Fitting a minibinder to the AbiEii toxin

An exposed strand edge is an awkward thing to bind. Its backbone offers hydrogen bonds only to a partner that lines up with it, and the side chains around it make demands of their own. On the nucleotidyltransferase AbiEii, the toxin of a type IV toxin-antitoxin system from Actinomycetes, such an edge lies between a partly hydrophobic helix and a highly charged loop. Here an 81-residue minibinder meets that surface in a series of variants, each compared with the best so far, the working design. All structures and outcomes are computed, not measured by experiment.

The target sequence is: MTRPSDEELLATADDLQRTGLEVLRALRLEDVLEAGPVRVMGSVVSGLMTWRDLDVAVCPGPHTTPRDVLAMIERVLRMPGVHAFDYRDERGDRSPAERRDERFHVPFDVVRDGATWRIDLSVFLLDPHEHVVAFHERLRDRLSPAERVAILRIKNEWWERADYPGGFAIYTAVLDSGVRTLTEFDDWLAARVS

The starting binder is: SFEDELIAHFAANGLTVEPDVDDTGPDKGDPDVAVFKIPFSMLARVFPATDKIDMFSVRFTLLPSGDVRVRIRRHYDGDPR

Structure prediction before any mutation:
Amino acid sequence: MTRPSDEELLATADDLQRTGLEVLRALRLEDVLEAGPVRVMGSVVSGLMTWRDLDVAVCPGPHTTPRDVLAMIERVLRMPGVHAFDYRDERGDRSPAERRDERFHVPFDVVRDGATWRIDLSVFLLDPHEHVVAFHERLRDRLSPAERVAILRIKNEWWERADYPGGFAIYTAVLDSGVRTLTEFDDWLAARVS
Amino acid sequence: SFEDELIAHFAANGLTVEPDVDDTGPDKGDPDVAVFKIPFSMLARVFPATDKIDMFSVRFTLLPSGDVRVRIRRHYDGDPR
């Protein structure tokens, strides 16, 4: 099997969104993490999912330490179906200045009902509300059907690649530059890297 | 080697870690990756010590034995490859 139809891309995205929201509800991450409100963000909000990746954030405050993060992780490891996590400290000069991320990045996998979900947890020191929540809600509200299909097709082609430029690059190409096809996206990327 | 640098780093923090010779990950042999195996009881000491390794990322995996595999990858700023 090479490439899905537009209808298959839309159906997969809708199913992933529905199922992903159910997974997030079932995990009760607010209770597990004990780090304040959990904010749902990313493609599960915007309806732009091509794989089982759920973006969530907490903001326990500016004094959060690696030991506080470990306490969260120890609670996560008690959840059924969790066996691994990644950890990266992205505070300060560890991250590019244009990202403005004062966070710890702690993705973990959870196996539920025979499927593996990646819970992409960000632990922010400063509340990133506009950057995290408002952007994805505006994206959901702005998308035309044609834009949504274009984004899903490009994301589906790229998400497993080591050189995947990320969702934001694809959203920019489609929404700001009118990219619609894989070839147009390749051209758009090449023009940007000059 | 990166593995030797990490062993020295952990030793400077009072931790003795052993390379995980049983690892069969897809990045086996990558000079920018080092893999260790620790008892679960060491996680609370090893985790803070890995945070002191700036510009690195780390993956912790709970093994069926109850041990924890610690996979550390050298991360290069500005190099997405």
């Amino acid at each position: 099997m090479t490439r899905p139809s537009d209808e298959e891309l839309l159906a997969t995205a809708d199913d992933l969104q529905r199922t992903g929201l159910e997974v997030l509800r079932a995990l009760r991450l607010e209770d597990v993490l004990e780090a304040g409100p959990v904010r749902v963000m990313g493609s599960v909000v915007s309806g732009l999912m091509t794989w089982r990746d759920l973006d969530v954030a907490v903001c326990p405050g500016p004094h959060t330490t690696p030991r506080d993060v470990l306490a969260m992780i120890e609670r996560v490891l008690r959840m059924p179906g969790v066996h691994a996590f990644d950890y990266r400290d992205e505070r300060g000069d560890r991250s590019p200045a244009e990202r403005r991320d004062e966070r710890f990045h702690v993705p973990f996998d959870v196996v539920r009902d025979g499927a593996t979900w990646r819970i992409d947890l960000s632990v922010f020191l400063l509340d990133p509300h506009e950057h995290v929540v408002a952007f994805h809600e505006r994206l959901r509200d702005r998308l035309s059907p044609a834009e949504r299909v274009a984004i899903l097709r490009i994301k589906n082609e790229w998400w497993e690649r080591a050189d995947y430029p990320g969702g934001f690059a694809i959203y920019t190409a489609v929404l700001d530059s009118g990219v619609r096809t894989l070839t147009e996206f390749d051209d758009w990327l090449a023009a940007r890297v000059s | 080697s990166f593995e030797d640098e990490l062993i020295a780093h952990f030793a400077a923090n009072g931790l003795t870690v052993e390379p995980d010779v049983d690892d069969t990950g897809p990045d086996k042999g990558d000079p920018d990756v080092a893999v260790f195996k620790i008892p679960f009881s060491m996680l609370a000491r090893v985790f803070p010590a890995t945070d002191k390794i700036d510009m690195f990322s780390v993956r912790f995996t709970l093994l069926p034995s109850g041990d924890v595999r610690v996979r550390i990858r050298r991360h290069y700023d500005g190099d997405p490859r």

The binder's second strand pairs with the target's edge, with binder Val58, Phe60 and Leu62 making backbone hydrogen bonds to target Tyr87, Phe85 and His83, respectively. Its second helix rests against the neighbouring target helix.

Is the pair F47L and F60M bad news for binding? Yes, predicted binding is weaker. In the binder's helix, Phe47 touches target Pro66, Leu70, Ile73, Phe85 and Tyr87, whereas leucine reaches only Leu70. On the binder's strand, Met60 keeps both the backbone bond and the packing with target Phe85. The lost contacts point to position 47, though this step cannot separate the mutations. Neither is kept.

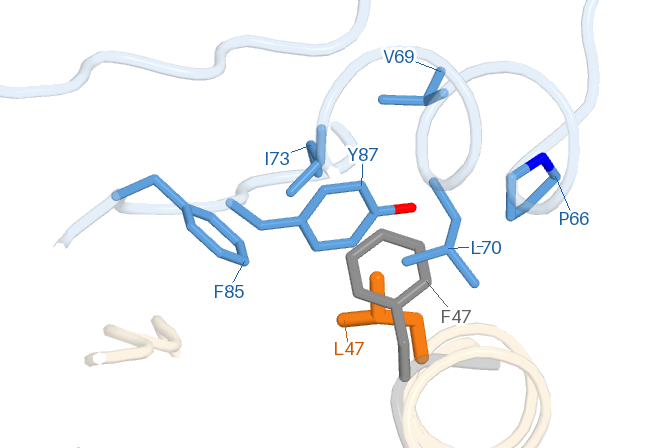
F47L beside target Pro66, Leu70, Ile73, Phe85 and Tyr87, with the old side chain in gray, the new one in orange and target residues in blue. Throughout, dashed lines are the polar contacts of just the one model drawn; the text counts only contacts that most of the models share.

Does L62A make the association less stable? Yes, the modelled association loses stability. Alanine at this strand position still forms the backbone hydrogen bond to target His83, but no longer rests against that residue as leucine does. A methyl group is probably too short to cover the surface, and the binder keeps Leu62.

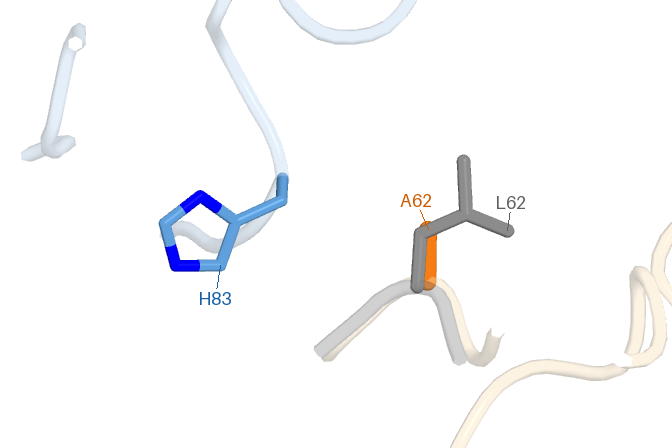
L62A beside target His83.

Does F56H sacrifice binding strength? No, predicted strength is preserved. Binder Phe56, in the second strand, only grazes target Arg88, and histidine does the same. Exchanging one ring for a more polar one seems to matter little with so little contact, so the working design is unchanged.

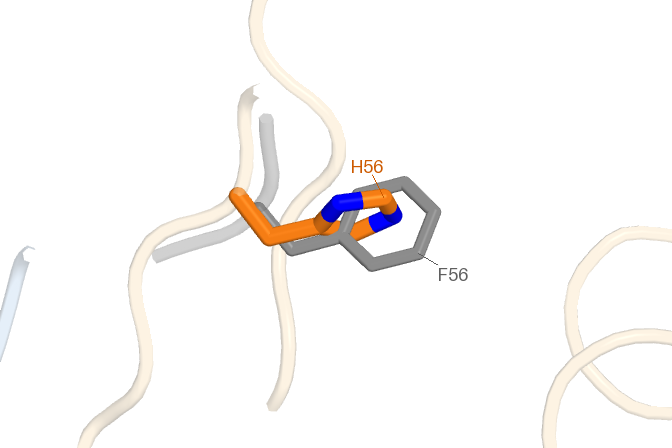
F56H, with no target residue near enough to be drawn.

Are A44R and V58H together bad news? No, the prediction is neither good nor bad. In the binder's helix, Ala44 lies just within reach of target Arg67, Leu70 and Glu74, and the longer arginine forms a salt bridge with Glu74. On the strand, His58 retains valine's backbone bond to target Tyr87 and adds packing against it. The cost of drawing polar groups out of water may offset these contacts, or the mutations may cancel each other. Both are set aside.

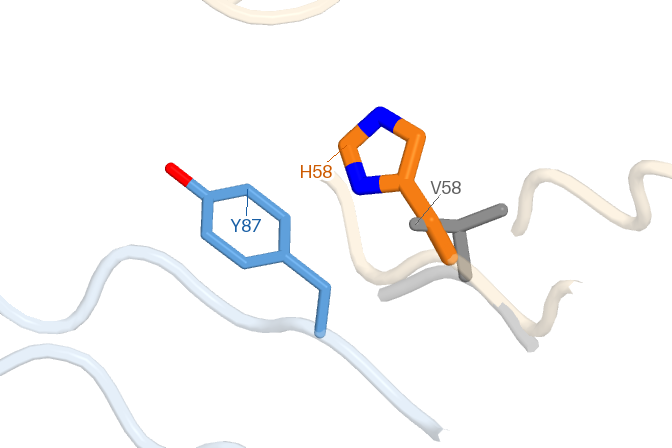
V58H beside target Tyr87.

Does F56V make the complex less stable? No, it is predicted to become far more stable. Like phenylalanine, valine only brushes target Arg88, so its own contacts do not explain the gain. Elsewhere, binder Asp51 picks up a salt bridge and a backbone hydrogen bond with target Arg94. One possibility is that a small, beta-branched residue suits this strand and lets its neighbours settle in a way that neither ring allows. F56V enters the working design.

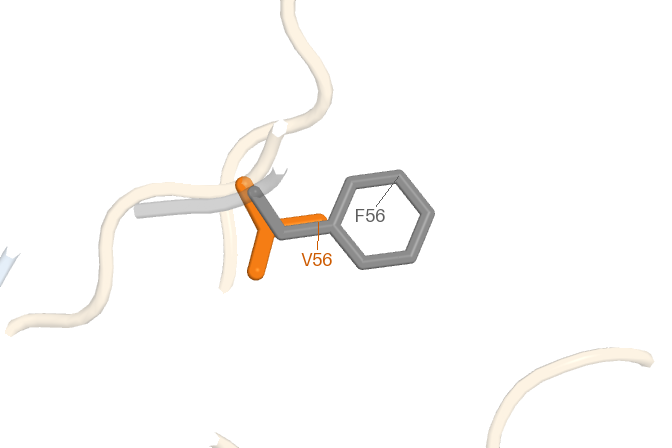
F56V, with no target residue close enough to appear.

Does T61L cost binding strength? No, computed strength holds about level. Threonine and leucine both lie against target Ala84 from the binder's strand, so the hydroxyl appears dispensable. Binder Leu62 gains packing with target Leu77 and His83, and binder Arg81 gains a backbone hydrogen bond to target Arg88, without a clear benefit. Thr61 stays.

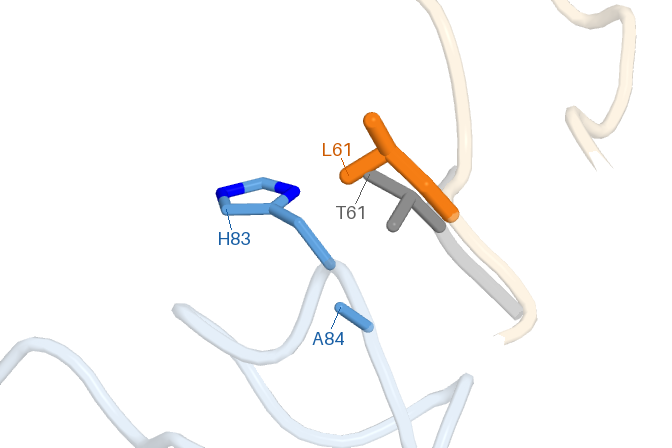
T61L beside target His83 and Ala84.

Is combining D51A with D54P bad news for binding? No, it is good news in the prediction. Asp51, in the binder's helix, has salt bridges to target Arg91 and Arg94 and hydrogen bonds to Tyr87 and Arg94, but it also sits against the like charge of target Asp89. Alanine gives up those polar interactions and keeps the packing on target Pro66 and Tyr87. In the binder's loop, position 54 scarcely meets target Arg94 as either aspartate or proline.

Elsewhere, binder Leu62 gains contact with target His83, while binder Leu43 and His75 lose their packing on target Leu70 and Arg88, respectively. Relief of charge repulsion could explain the improvement, as could a stiffer loop, and this step alone cannot tell them apart. Both mutations are carried forward.

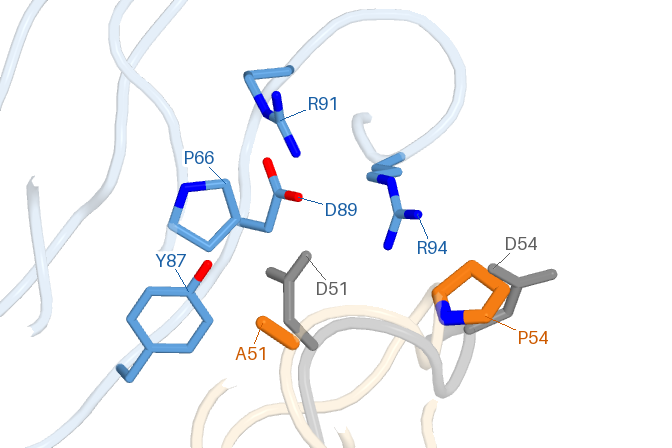
D51A and D54P with target Pro66, Tyr87, Asp89, Arg91 and Arg94.

Does P48L destabilize the association? No, the modelled association becomes more stable. Both residues contact target Arg67 and Leu70 from the binder's helix. Leucine offers a larger hydrophobic surface and the backbone NH that proline lacks, so it may improve both the fit and the helix. Binder Val58 also gains packing on target Tyr87, and binder His75 now touches and hydrogen-bonds to target Arg88. P48L joins the working design.

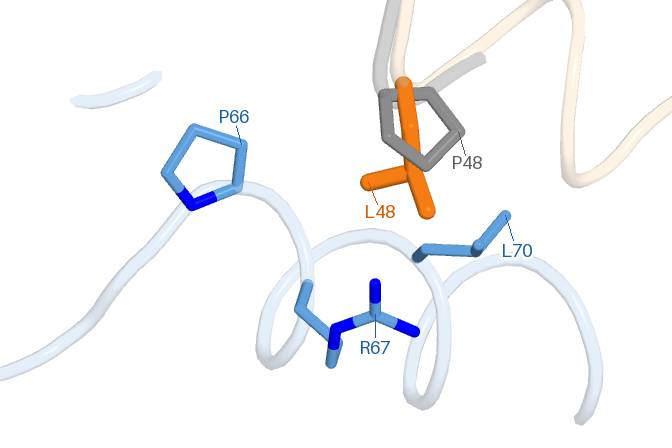
P48L beside target Pro66, Arg67 and Leu70.

Does P54D, which restores the loop's aspartate, sacrifice strength? No, expected strength is preserved. Where proline hardly reaches target Arg94, aspartate forms a salt bridge with it. Meanwhile binder Met55 loses its backbone bond to Arg94 and its packing on target Ser95 and Pro96. This apparently even trade suggests that D51A supplies most of the gain from the earlier pair. Pro54 remains.

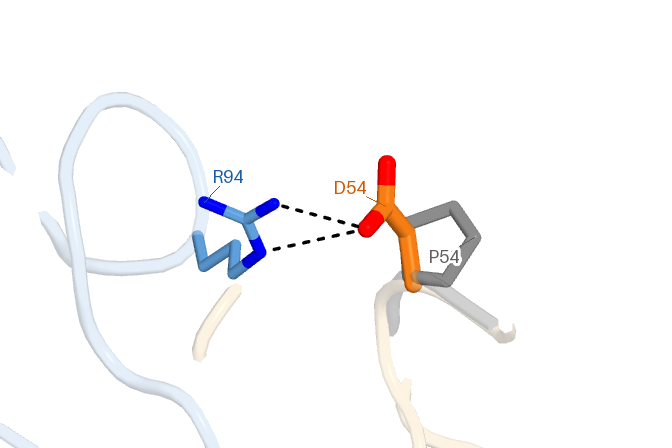
P54D beside target Arg94.

Is P80T bad news for the binder? No, predicted binding is much the same. Near the binder's C terminus, proline and threonine each make a backbone hydrogen bond to target Arg99. A bond that survives the exchange plausibly depends little on the side chain, and Pro80 is retained.

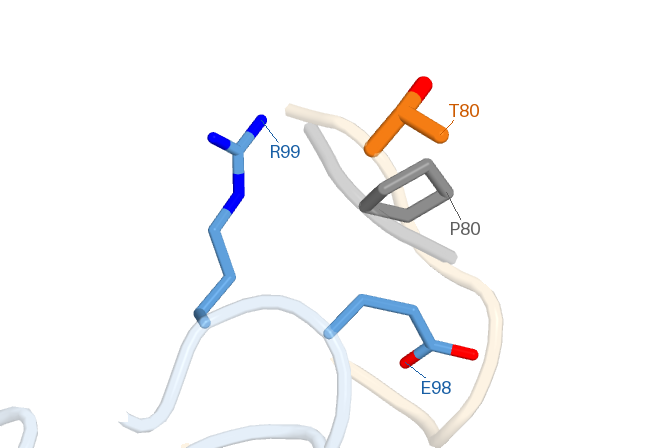
P80T near target Glu98 and Arg99.

Does H75W make the association less stable? No, computed stability is about the same. From a binder loop, His75 hydrogen-bonds to target Arg88 and lies against Arg88 and Pro96. Tryptophan loses the bond and the Pro96 contact, spreading instead across target Arg88, Glu90 and Arg94. Its broader ring may make up for the loss, but the working design keeps histidine.

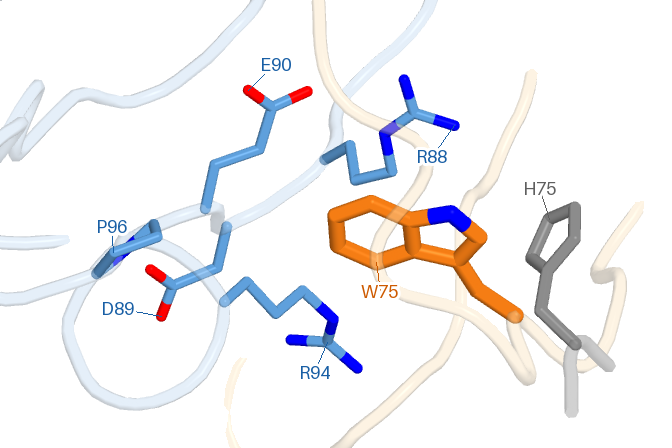
H75W among target Arg88, Asp89, Glu90, Arg94 and Pro96.

Does D79G give up binding strength? No, strength is maintained in the model. This binder loop position only skims target Glu98 with either residue. Removing an acid near another acid might be expected to help, but these two probably interact too weakly for it to matter. Asp79 stays.

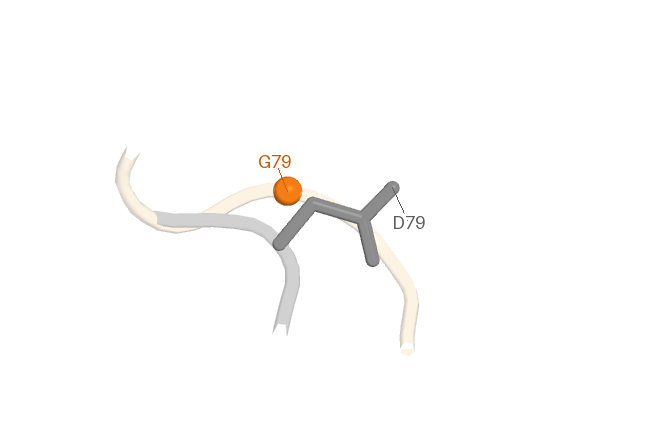
D79G, with no target residue within drawing distance.

Is L62F bad news for binding? No, it is predicted to be neither good nor bad. Phenylalanine keeps leucine's backbone bond and packing with target His83 and extends to Leu77, Ala84 and Phe85, while binder Thr61 loses its contact with Ala84. Taken with the alanine result, this suggests that the position needs some bulk and that leucine already supplies enough. The mutation is not adopted.

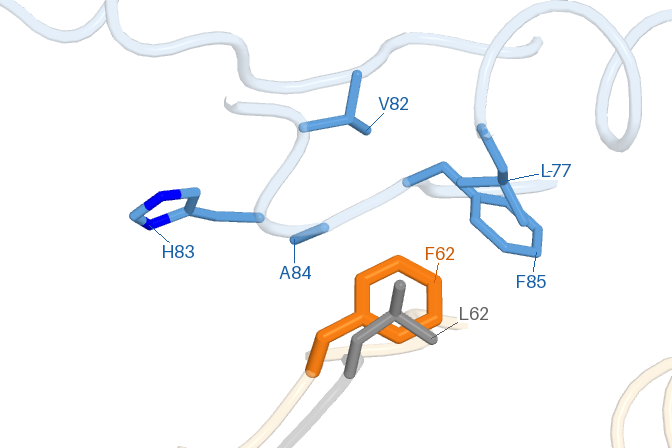
L62F with target Leu77, Val82, His83, Ala84 and Phe85.

Does T61F loosen the complex? No, predicted stability hardly moves. Threonine rests on target Ala84, whereas the larger ring makes only glancing contact with target His83 and Ala84. Since leucine is tolerated too, this strand side chain seems to contribute little. The working design retains Thr61.

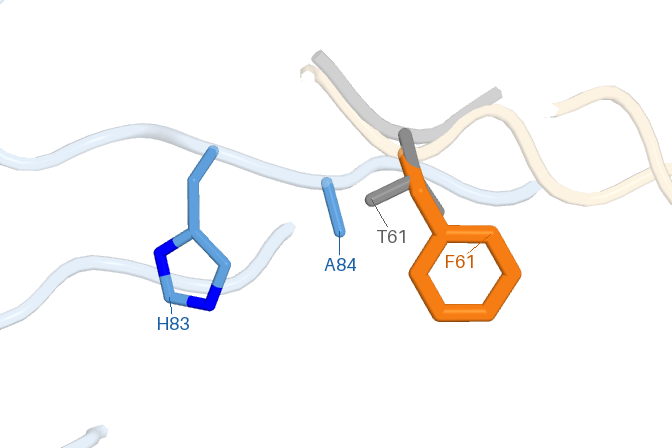
T61F beside target His83 and Ala84.

Does F47M sacrifice binding strength? Yes, predicted strength falls. From the binder's helix, methionine still reaches target Leu70 and Tyr87 but loses Pro66, Ile73 and Phe85. Binder His75 also loses its hydrogen bond to target Arg88 and its contact with Pro96. New contacts from binder Leu48, Asp79 and Arg81 to target Pro66, Arg99 and Glu90, respectively, do not compensate. As with leucine, a hydrophobic chain appears unable to fill the space that the aromatic ring covers, so Phe47 stays.

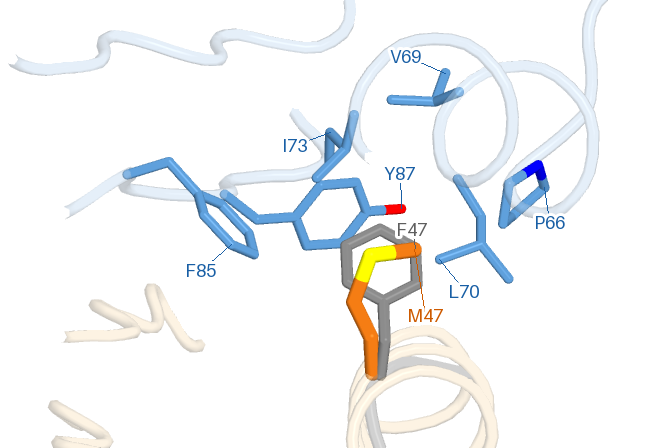
F47M among target Pro66, Val69, Leu70, Ile73, Phe85 and Tyr87.

The best design of the series carries P48L, D51A, D54P and F56V. It is predicted to bind far better than the starting binder, and its interface is modelled with confidence.

Its sequence is: SFEDELIAHFAANGLTVEPDVDDTGPDKGDPDVAVFKIPFSMLARVFLATAKIPMVSVRFTLLPSGDVRVRIRRHYDGDPR

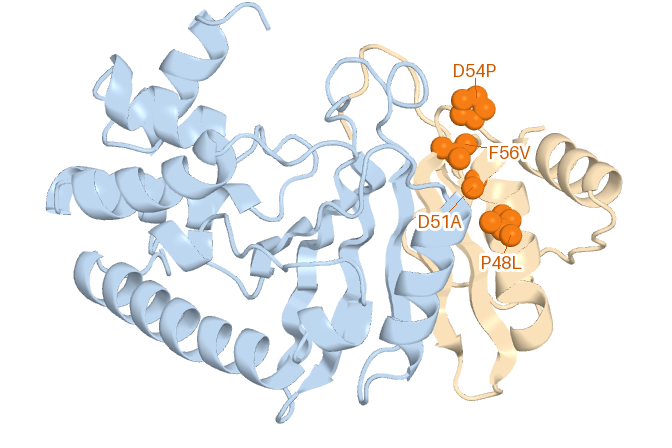
The whole final complex, with the target in pale blue, the binder in pale orange and the side chains that differ from the start as orange spheres.

Against this target, the predictions favor a paired strand backed by a hydrophobic helix face. Binder positions 58, 60 and 62 supply backbone hydrogen bonds to target Tyr87, Phe85 and His83, and position 62 does best with a substantial side chain such as leucine or phenylalanine. Binder Arg59 forms salt bridges with target Asp86 and Asp109, though no variant tests their worth. On the binder's helix, the preferred residues are phenylalanine at 47, spanning the target's helix and strand, leucine at 48, and probably a small uncharged residue at 51. Valine is strongly favored at binder position 56, despite having almost no contact with the target.

The predictions argue against replacing the binder's ring at 47 with an aliphatic chain, trimming 62 to alanine, leaving proline at 48 or a bulky ring at 56, and, less certainly, placing an acid at 51 beside target Asp89. Binder positions 54, 61, 75, 79 and 80 tolerate the substitutions tried, and the variants that introduce a salt-bridging side chain at 44 or 54 show no clear gain in predicted binding.